# Nanobody mutants against an archaeal Nudix hydrolase domain-containing protein

The target was a Nudix hydrolase domain-containing protein from Archaea.

Target sequence: MKFEVIVRAIVHDGKGNLLIGRKDPKTPHPLQGRWHFIGGRLEYEEDPWSAVMREVEEEVGIKVTPLRIIDAYPEFLVWPKESGVPSEYTLHLIFECLAEEAGPLKPADDVVEARWVDISELNQYLDEKESLLRSLRLQDFLRELAR

Starting nanobody, numbered sequentially along the chain: QVQLVESGGGPVEAGGSLRLSCAASGRAASKYNMAWFRQAPGKEREFLSVLLVEYDRISIADSVKGRFTMSRDPAKITVYLQMNGLKPEDTAVYYCAATASRNTFRFRGEDAYDDWGQGTQVTVSS

Predicted complex (target, then binder):
């Protein structure tokens, strides 16, 4: 059983909006077909700050500046059987990121849709399948942003 | 609370340049995020740039990127807006704004800022 690190990006635009993506409903994944914060696996020997910038650009086509780490949130991540990925203990490194430009979102890879949503509407898109919402530090961060 | 004084505005020919200054004074002024906005007649205030002091980062609005740059003195008490390639549509009152809030979520909105200067007029003739 392997330990895995995933970088996750809480991207905002300085206008009160957060970036979310929807996972391809045809690709087996714990978030298959669901809205989520952008993220991906930390690669071997990769700097996590560089990784979060890379993942956002690859998946939604925008450049971001990571500002800080909000939380290091661990969970046992259960993958669908048909994915061929073993369920593993996973550490999410959750970054606050600032979008550098307001350019168009270009969903790619396993993200089929991407959207800026006002923080007051976030719960219309995200649910308990986005395990990051159980992070107390992320909850505090989002609450401070909504004030 | 900080006091903000803008300077450097005035008339300028199209294609010309101006450098605006904003001096901040008051308790812990160097810890405030400082921003530039502008307001053309009959329009809402438009965000131009911000210094995010905690991160030592400058963010510039796409509409002026490449023409305007923001900078600061080493003490972060005075910020500057260098405006190049000016056009008649840049005619506006330019404002300096500041906040002690560490919340970066709405920094493009005028409601994020507690302290405002009186503004300096920039008039670009054709």
């Amino acid at each position: 059983m392997k330990f895995e690190v995933i970088v996750r990006a809480i991207v905002h635009d300085g206008k009160g909006n957060l970036l979310i993506g929807r996972k391809d409903p045809k690709t087996p994944h714990p978030l298959q077909g669901r809205w989520h914060f952008i993220g991906g696996r930390l690669e071997y020997e990769e700097d996590p700050w560089s990784a979060v910038m890379r993942e956002v650009e690859e998946e939604v086509g925008i450049k971001v500046t990571p500002l800080r780490i909000i939380d290091a949130y661990p969970e046992f991540l259960v993958w669908p059987k048909e994915s061929g990925v073993p369920s593993e203990y996973t550490l999410h490194l959750i970054f606050e990121c600032l979008a550098e430009e307001a350019g168009p979102l270009k969903p790619a890879d396993d993200v089929v849709e991407a959207r800026w949503v006002d923080i007051s509407e976030l719960n219309q898109y995200l649910d308990e399948k986005e395990s990051l919402l159980r992070s107390l530090r992320l909850q505090d961060f989002l609450r401070e942003l909504a004030r | 609370q900080v006091q903000l004084v803008e300077s450097g505005g005035g008339p300028v020919e199209a294609g010309g340049s101006l450098r605006l200054s904003c001096a901040a004074s008051g308790r812990a002024a160097s810890k405030y995020n400082m921003a530039w906005f502008r307001q053309a007649p009959g329009k809402e205030r438009e965000f131009l740039s911000v210094l995010l002091v905690e991160y030592d980062r400058i963010s510039i609005a796409d509409s002026v990127k490449g023409r305007f740059t923001m900078s600061r003195d080493p003490a972060k008490i005075t910020v500057y807006l260098q405006m190049n390639g000016l056009k008649p549509e840049d005619t506006a009152v330019y404002y300096c704004a500041a906040t002690a809030s560490r919340n970066t979520f709405r920094f493009r909105g005028e409601d994020a800022y507690d302290d405002w200067g009186q503004g300096t007029q920039v008039t670009v003739s054709s």

Every structure and outcome here came from computation, and no binding was measured at the bench.

## 1. p.Gly109Leu

Our first mutant, p.Gly109Leu, was expected to be a far weaker binder than the starting design, our initial parent sequence. Gly109, in the nanobody's CDR3 loop, had only grazed the target's Gly14. With leucine there, the complex could not be modelled reliably. Glycine takes little room and allows unusual backbone angles, and the loop may have needed either property.

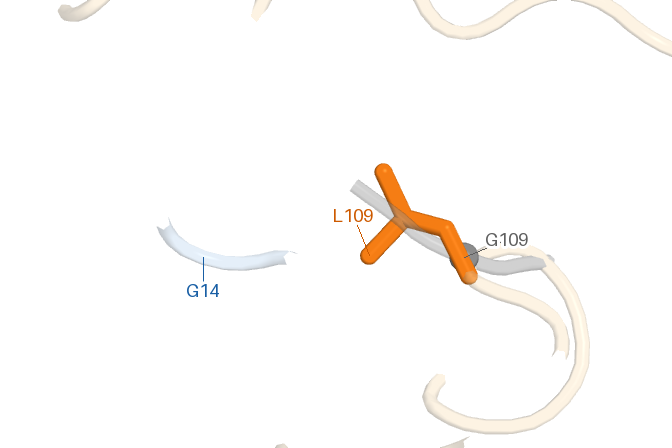
Close-up of p.Gly109Leu laid onto the parent's pose near target Gly14, with the old residue gray, the new side chain orange and target residues blue. The close-ups each come from a single predicted structure, whose polar contacts are dashed; a bond that most other predictions lack is treated as absent in the text.

## 2. p.Phe107Pro

The p.Phe107Pro mutation was predicted to diminish binding severely. In the parent sequence, Phe107 of CDR3 lay against the target's Gly14 and Leu98, and its backbone formed a hydrogen bond with that of Gly14. The mutant had no dependable placement on the target. Proline lacks an amide hydrogen and restricts the chain, so it probably suited this backbone pairing poorly.

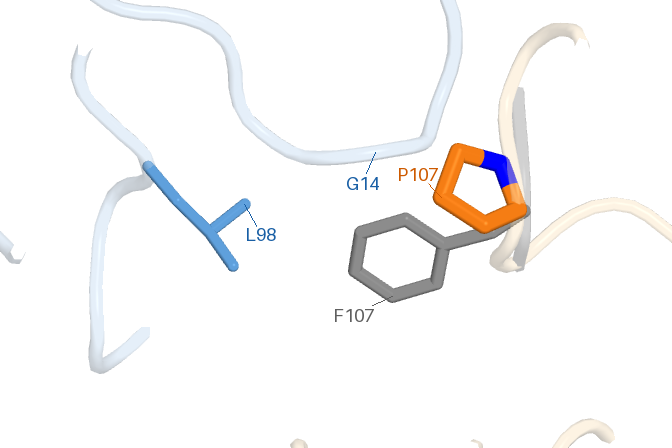
The p.Phe107Pro mutant laid onto the parent's pose, with target Gly14 and Leu98.

## 3. p.Asn103Thr

Next came p.Asn103Thr, which was computed to be unfavorable. Asn103, also in CDR3, had made a hydrogen bond to the backbone of the target's Glu144, whereas the threonine mutant's binding geometry was uncertain. Threonine branches right beside the main chain, which might have been awkward here, though the contacts did not establish a cause.

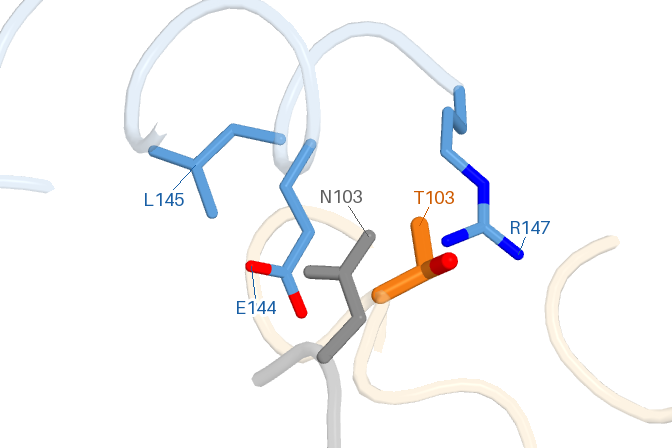
Close-up of p.Asn103Thr with target Glu144, Leu145 and Arg147.

## 4. p.Phe107Ile

With p.Phe107Ile, the nanobody was expected to be a stronger binder. Isoleucine kept the backbone hydrogen bond to the target's Gly14 but gave up the ring's packing against Gly14 and Leu98. Meanwhile, the binder's Thr104 came to rest on target Leu67, and its Arg108 on target Leu98.

So the ring was dispensable, and a smaller hydrophobic side chain may have let its neighbors settle closer. This mutant became the parent sequence.

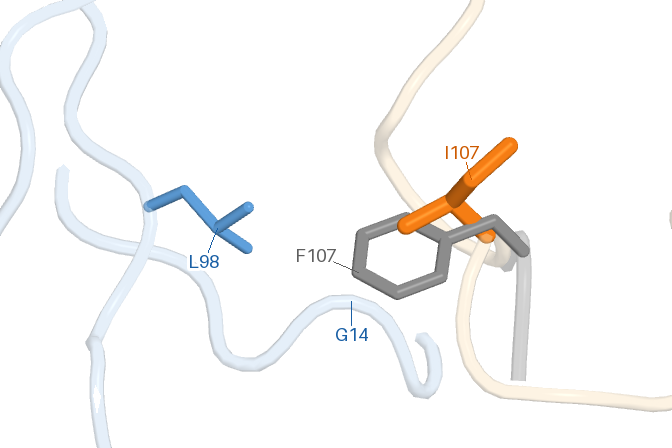
Close-up of p.Phe107Ile beside target Gly14 and Leu98.

## 5. p.Leu52Phe

In CDR2, p.Leu52Phe was predicted to diminish binding. Leu52 had only brushed the target's Leu67 and Leu98, and phenylalanine packed against both. The binder's Tyr55 also gained packing and a hydrogen bond with target Arg68, and its Asn103 made a hydrogen bond to the backbone of target Glu144.

Those gains did not explain the outcome, a reminder that a richer set of contacts need not mean a better design. We kept leucine.

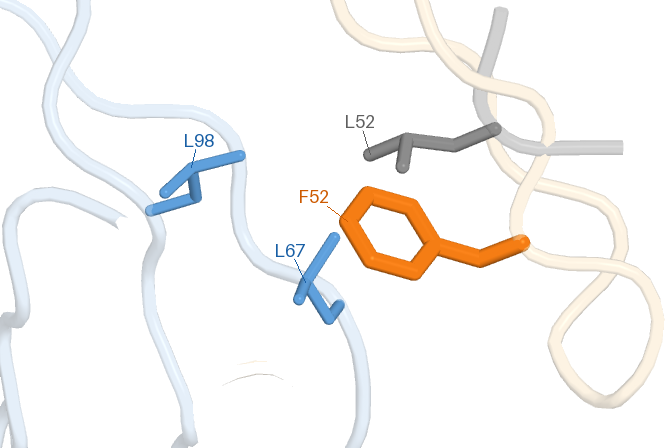
Close-up of p.Leu52Phe with target Leu67 and Leu98.

## 6. p.Arg108Ser

Back in CDR3, p.Arg108Ser was computed to be highly unfavorable. Consider what Arg108 had been doing on the target: it hydrogen-bonded to the backbones of Asp13 and Ala99, paired its own backbone with Gly14, and lay across Gly14, Lys15 and Leu98. With serine, no convincing complex emerged. Such a short side chain presumably could not span that surface, and arginine stayed.

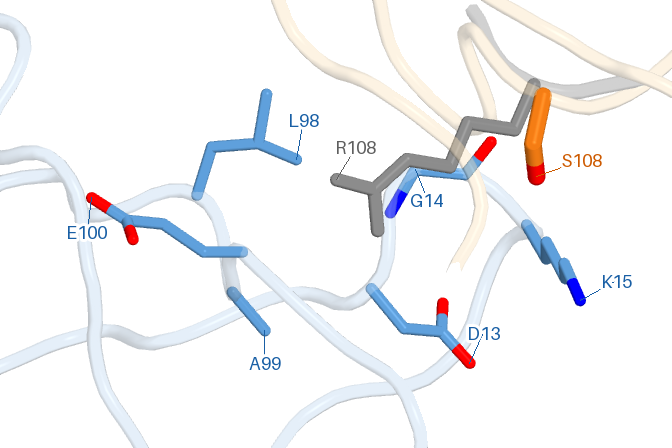
The p.Arg108Ser mutant laid onto the parent's pose, with target Asp13, Gly14, Lys15, Leu98, Ala99 and Glu100.

## 7. p.Phe105Gln

A much weaker binder was expected from p.Phe105Gln. Phe105 of CDR3 had nestled among the target's His12, Gly16, Asn17, Leu18, Ile119 and Leu145, while its backbone hydrogen-bonded with those of Lys15 and Gly16. Glutamine left the nanobody's position in doubt. A flexible, polar side chain was probably a poor substitute for a flat ring in this partly hydrophobic pocket.

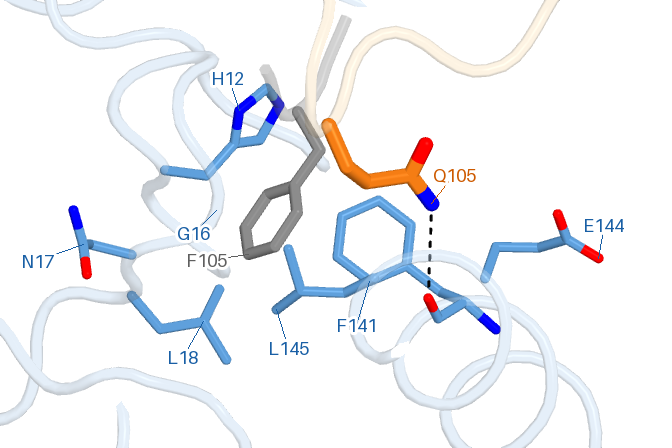
Close-up of p.Phe105Gln with target His12, Gly16, Asn17, Leu18, Phe141, Glu144 and Leu145.

## 8. p.Tyr55Glu

The p.Tyr55Glu mutation was predicted to diminish binding sharply. Tyr55, in CDR2, had rested on the target's Leu67, and the glutamate mutant could not be placed with any certainty. A carboxylate prefers water to a leucine surface, so the likely problem was trading aromatic packing for a charge, even with the target's positive Arg68 nearby.

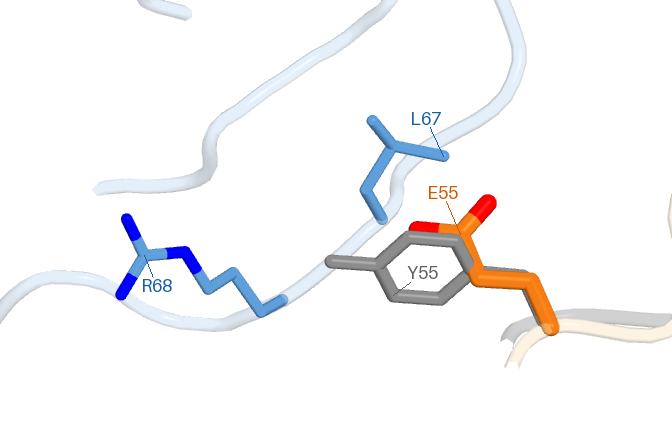
The p.Tyr55Glu mutant laid onto the parent's pose, with target Leu67 and Arg68.

## 9. p.Arg108Lys

Then came p.Arg108Lys, computed to be strongly unfavorable. Arginine's contacts with the target's Asp13 to Lys15 loop, Leu98 and Ala99 gave way to an unreliable model. Lysine kept the positive charge and much of the length, so those were evidently not enough. What it lacked was arginine's broad, flat end, which may have mattered for both packing and hydrogen bonding.

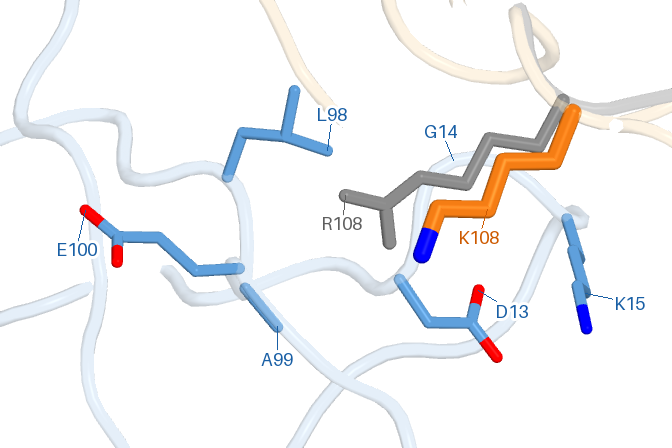
The p.Arg108Lys mutant laid onto the parent's pose, with target Asp13, Gly14, Lys15, Leu98, Ala99 and Glu100.

## 10. p.Gly109Tyr

The p.Gly109Tyr mutant was expected to be a far weaker binder than the parent sequence. Where glycine had scarcely reached the target's Gly14, tyrosine packed against target Lys15. But the binder's Arg106 lost its packing on target Gly16, and its Arg108 came off target Leu98. Together with the leucine mutant, this suggested that bulk at position 109 disturbed the way CDR3 sat.

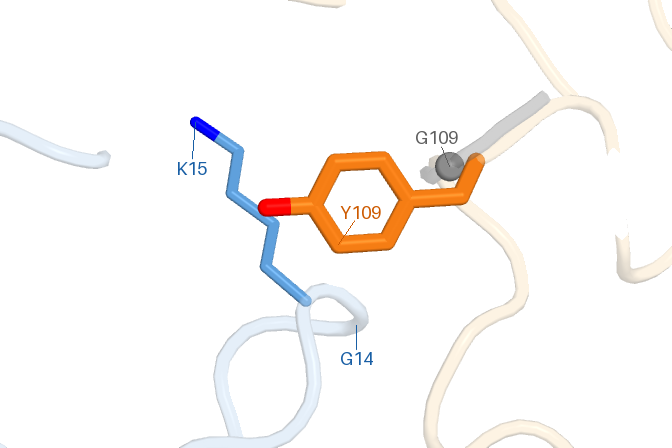
Close-up of p.Gly109Tyr with target Gly14 and Lys15.

## 11. p.Phe105Leu

For p.Phe105Leu, the prediction was greatly diminished binding. Phenylalanine had occupied the pocket lined by the target's His12, Leu18, Ile119 and Leu145, and leucine yielded no trustworthy arrangement of the complex. Since leucine is also hydrophobic, that property alone did not appear sufficient. The pocket probably favored the size and flatness of the ring.

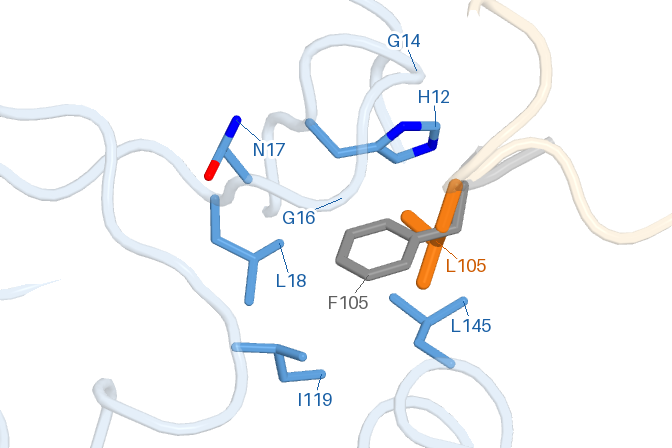
The p.Phe105Leu mutant laid onto the parent's pose, with target His12, Gly14, Gly16, Asn17, Leu18, Ile119 and Leu145.

## 12. p.Tyr55Asp

The p.Tyr55Asp mutation was computed to be very unfavorable. Tyrosine had covered the target's Leu67, and with aspartate the docking was again unresolved. Both acidic replacements removed the ring and introduced a negative charge. We could not separate those effects, but either would plausibly hurt beside a hydrophobic residue.

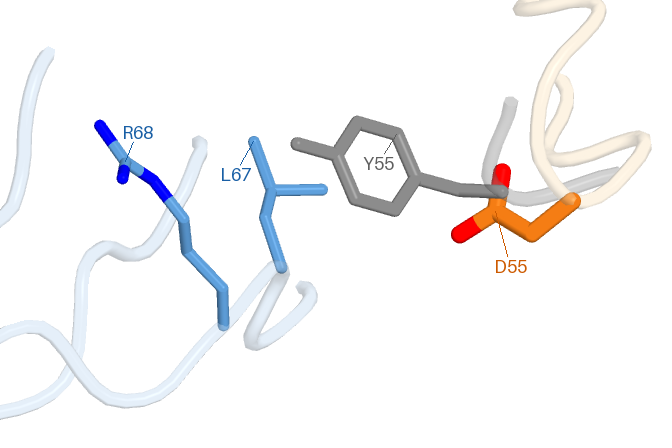
The p.Tyr55Asp mutant laid onto the parent's pose, with target Leu67 and Arg68.

## 13. p.Arg108Tyr

With p.Arg108Tyr, predicted binding was essentially unchanged. Tyrosine packed along the target's Asp13, Gly14, Lys15 and Leu98, and preserved both the backbone pairing with Gly14 and the hydrogen bond to the backbone of Ala99. The hydrogen bond to Asp13 was lost.

Here a neutral residue managed what lysine had not, suggesting that a large, flat group able to hydrogen-bond mattered more than charge. With no clear gain, the parent sequence kept arginine.

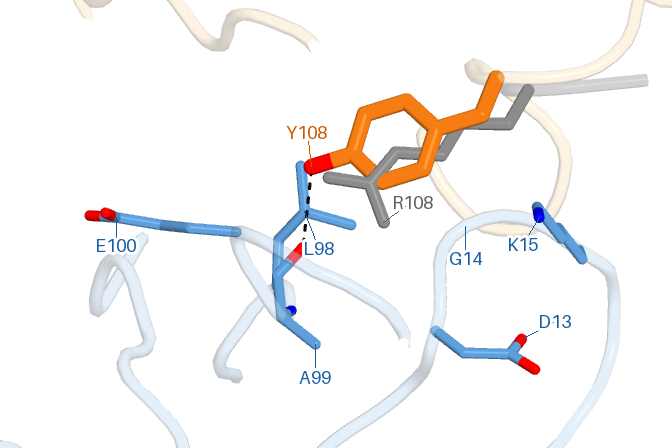
Close-up of p.Arg108Tyr with target Asp13, Gly14, Lys15, Leu98, Ala99 and Glu100.

## 14. p.Asn103Ser

The p.Asn103Ser mutation was predicted to boost binding. In the current parent sequence, Asn103 only skimmed the target's Glu144 and Leu145, and serine kept just a glancing contact with Leu145. These contacts did not account for the gain. Perhaps a small, unbranched residue suited the loop better than asparagine or threonine, although threonine had been tried in an earlier background. Serine was carried forward.

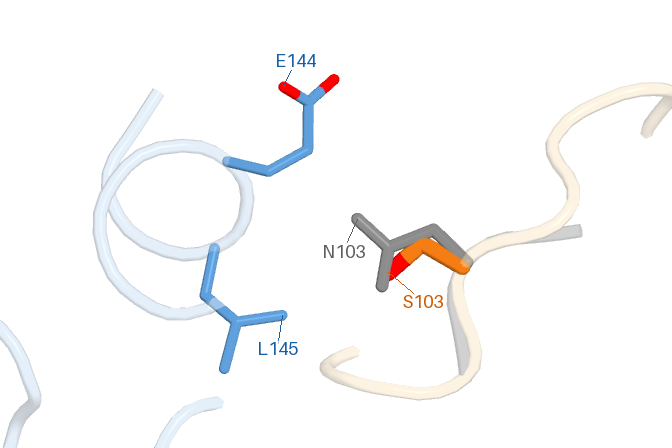
Close-up of p.Asn103Ser with target Glu144 and Leu145.

## 15. p.Phe105Arg

The p.Phe105Arg mutant was expected to be a much weaker binder. Phenylalanine's fit against the target's His12, Leu18, Ile119 and Leu145 was replaced by a complex too uncertain to interpret. Arginine has a flat end, but burying its charge among hydrophobic residues would probably be costly. Like glutamine and leucine, it could not stand in for the aromatic ring.

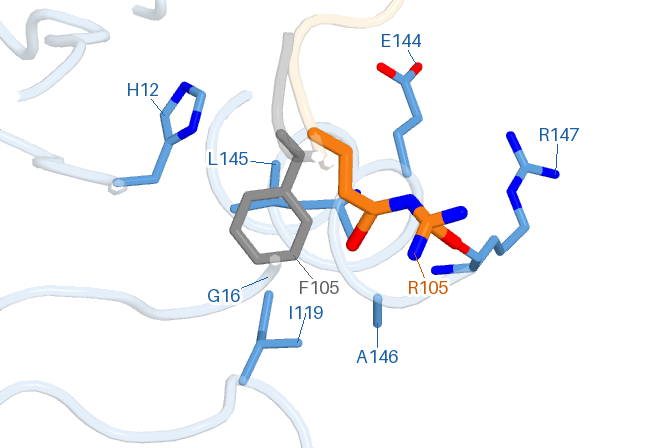
Close-up of p.Phe105Arg with target His12, Gly16, Ile119, Glu144, Leu145, Ala146 and Arg147.

## 16. p.Arg57Val

In CDR2, p.Arg57Val was computed to be favorable. By this stage, Arg57 made only marginal contact with the target's Thr65 and Pro66, whereas valine packed against Thr65. A compact, branched side chain may have met the threonine's methyl group more readily than a long, mobile, charged one. This mutant took over as the parent sequence.

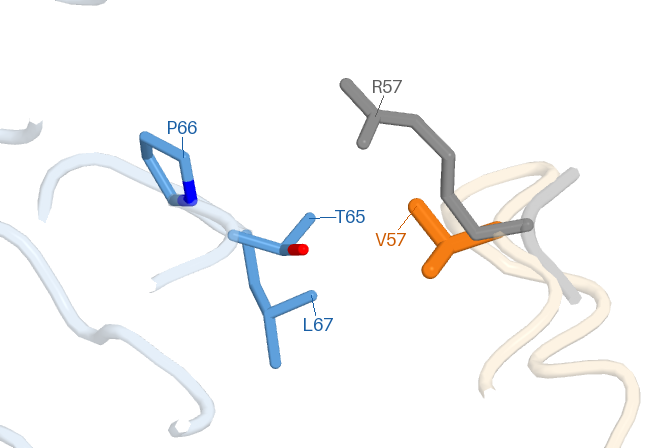
Close-up of p.Arg57Val with target Thr65, Pro66 and Leu67.

## 17. p.Leu52Pro

The p.Leu52Pro mutation was predicted to diminish binding. Leu52 now packed against the target's Leu67, and proline made no consistent contact with the target. Losing that packing, or constraining the CDR2 backbone, could have been responsible. Since phenylalanine had also fared worse, leucine seemed to offer a suitable size and shape, and it stayed.

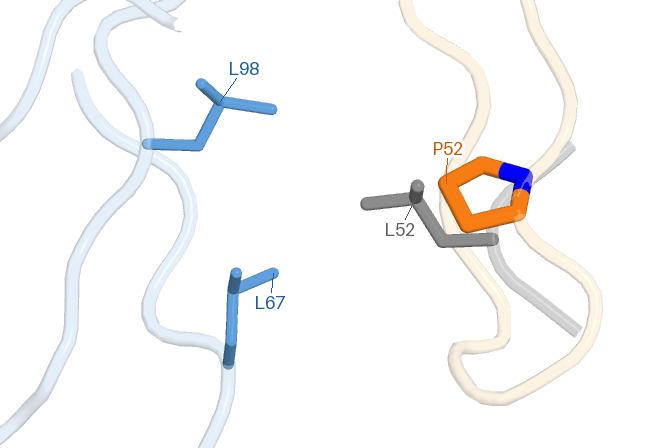
Close-up of p.Leu52Pro with target Leu67 and Leu98.

## The resulting design

The best design overall was p.Arg57Val/p.Asn103Ser/p.Phe107Ile. It was expected to be a far stronger binder than the starting nanobody, and its interface was modelled with confidence.

Final sequence: QVQLVESGGGPVEAGGSLRLSCAASGRAASKYNMAWFRQAPGKEREFLSVLLVEYDVISIADSVKGRFTMSRDPAKITVYLQMNGLKPEDTAVYYCAATASRSTFRIRGEDAYDDWGQGTQVTVSS

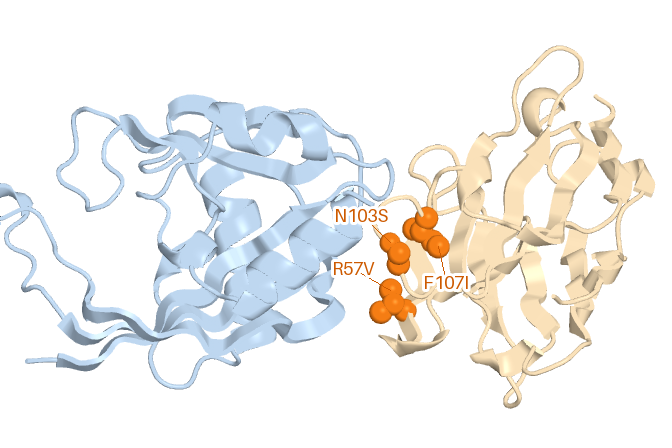
The whole final complex, with the target pale blue, the binder pale orange and the side chains that differ from the start as orange spheres.

## What this target wanted from a binder

So what did the predictions favor? Above all, they favored a CDR3 that paired its backbone with the target's Gly14 to Gly16 loop. The binder's Phe105 filled the neighboring pocket, where no replacement tried was tolerated. Position 108 suited a large, flat side chain capable of hydrogen bonding, either arginine or tyrosine. Around these, smaller residues did well: serine at 103, isoleucine at 107 and glycine at 109.

In CDR2, the predictions favored uncharged packing, with Leu52 and Tyr55 on the target's Leu67 and Val57 on its Thr65.

Other binder contacts were never varied, so their importance remained untested. Thr104 hydrogen-bonded to target His12 and Glu96, and Arg106 lay on target Gly16. In the framework, Lys65 and Asp62 hydrogen-bonded to the backbones of target Glu100 and Ala102, respectively, although Asp62 sat near the like charge of target Glu101.

The predictions argued against proline at binder positions 52 and 107, phenylalanine at 52, acidic residues at 55, threonine at 103, serine or lysine at 108, and bulk at 109. Added contacts alone were a poor guide, and the favored mutations all made a side chain smaller while leaving the CDR3 anchors in place.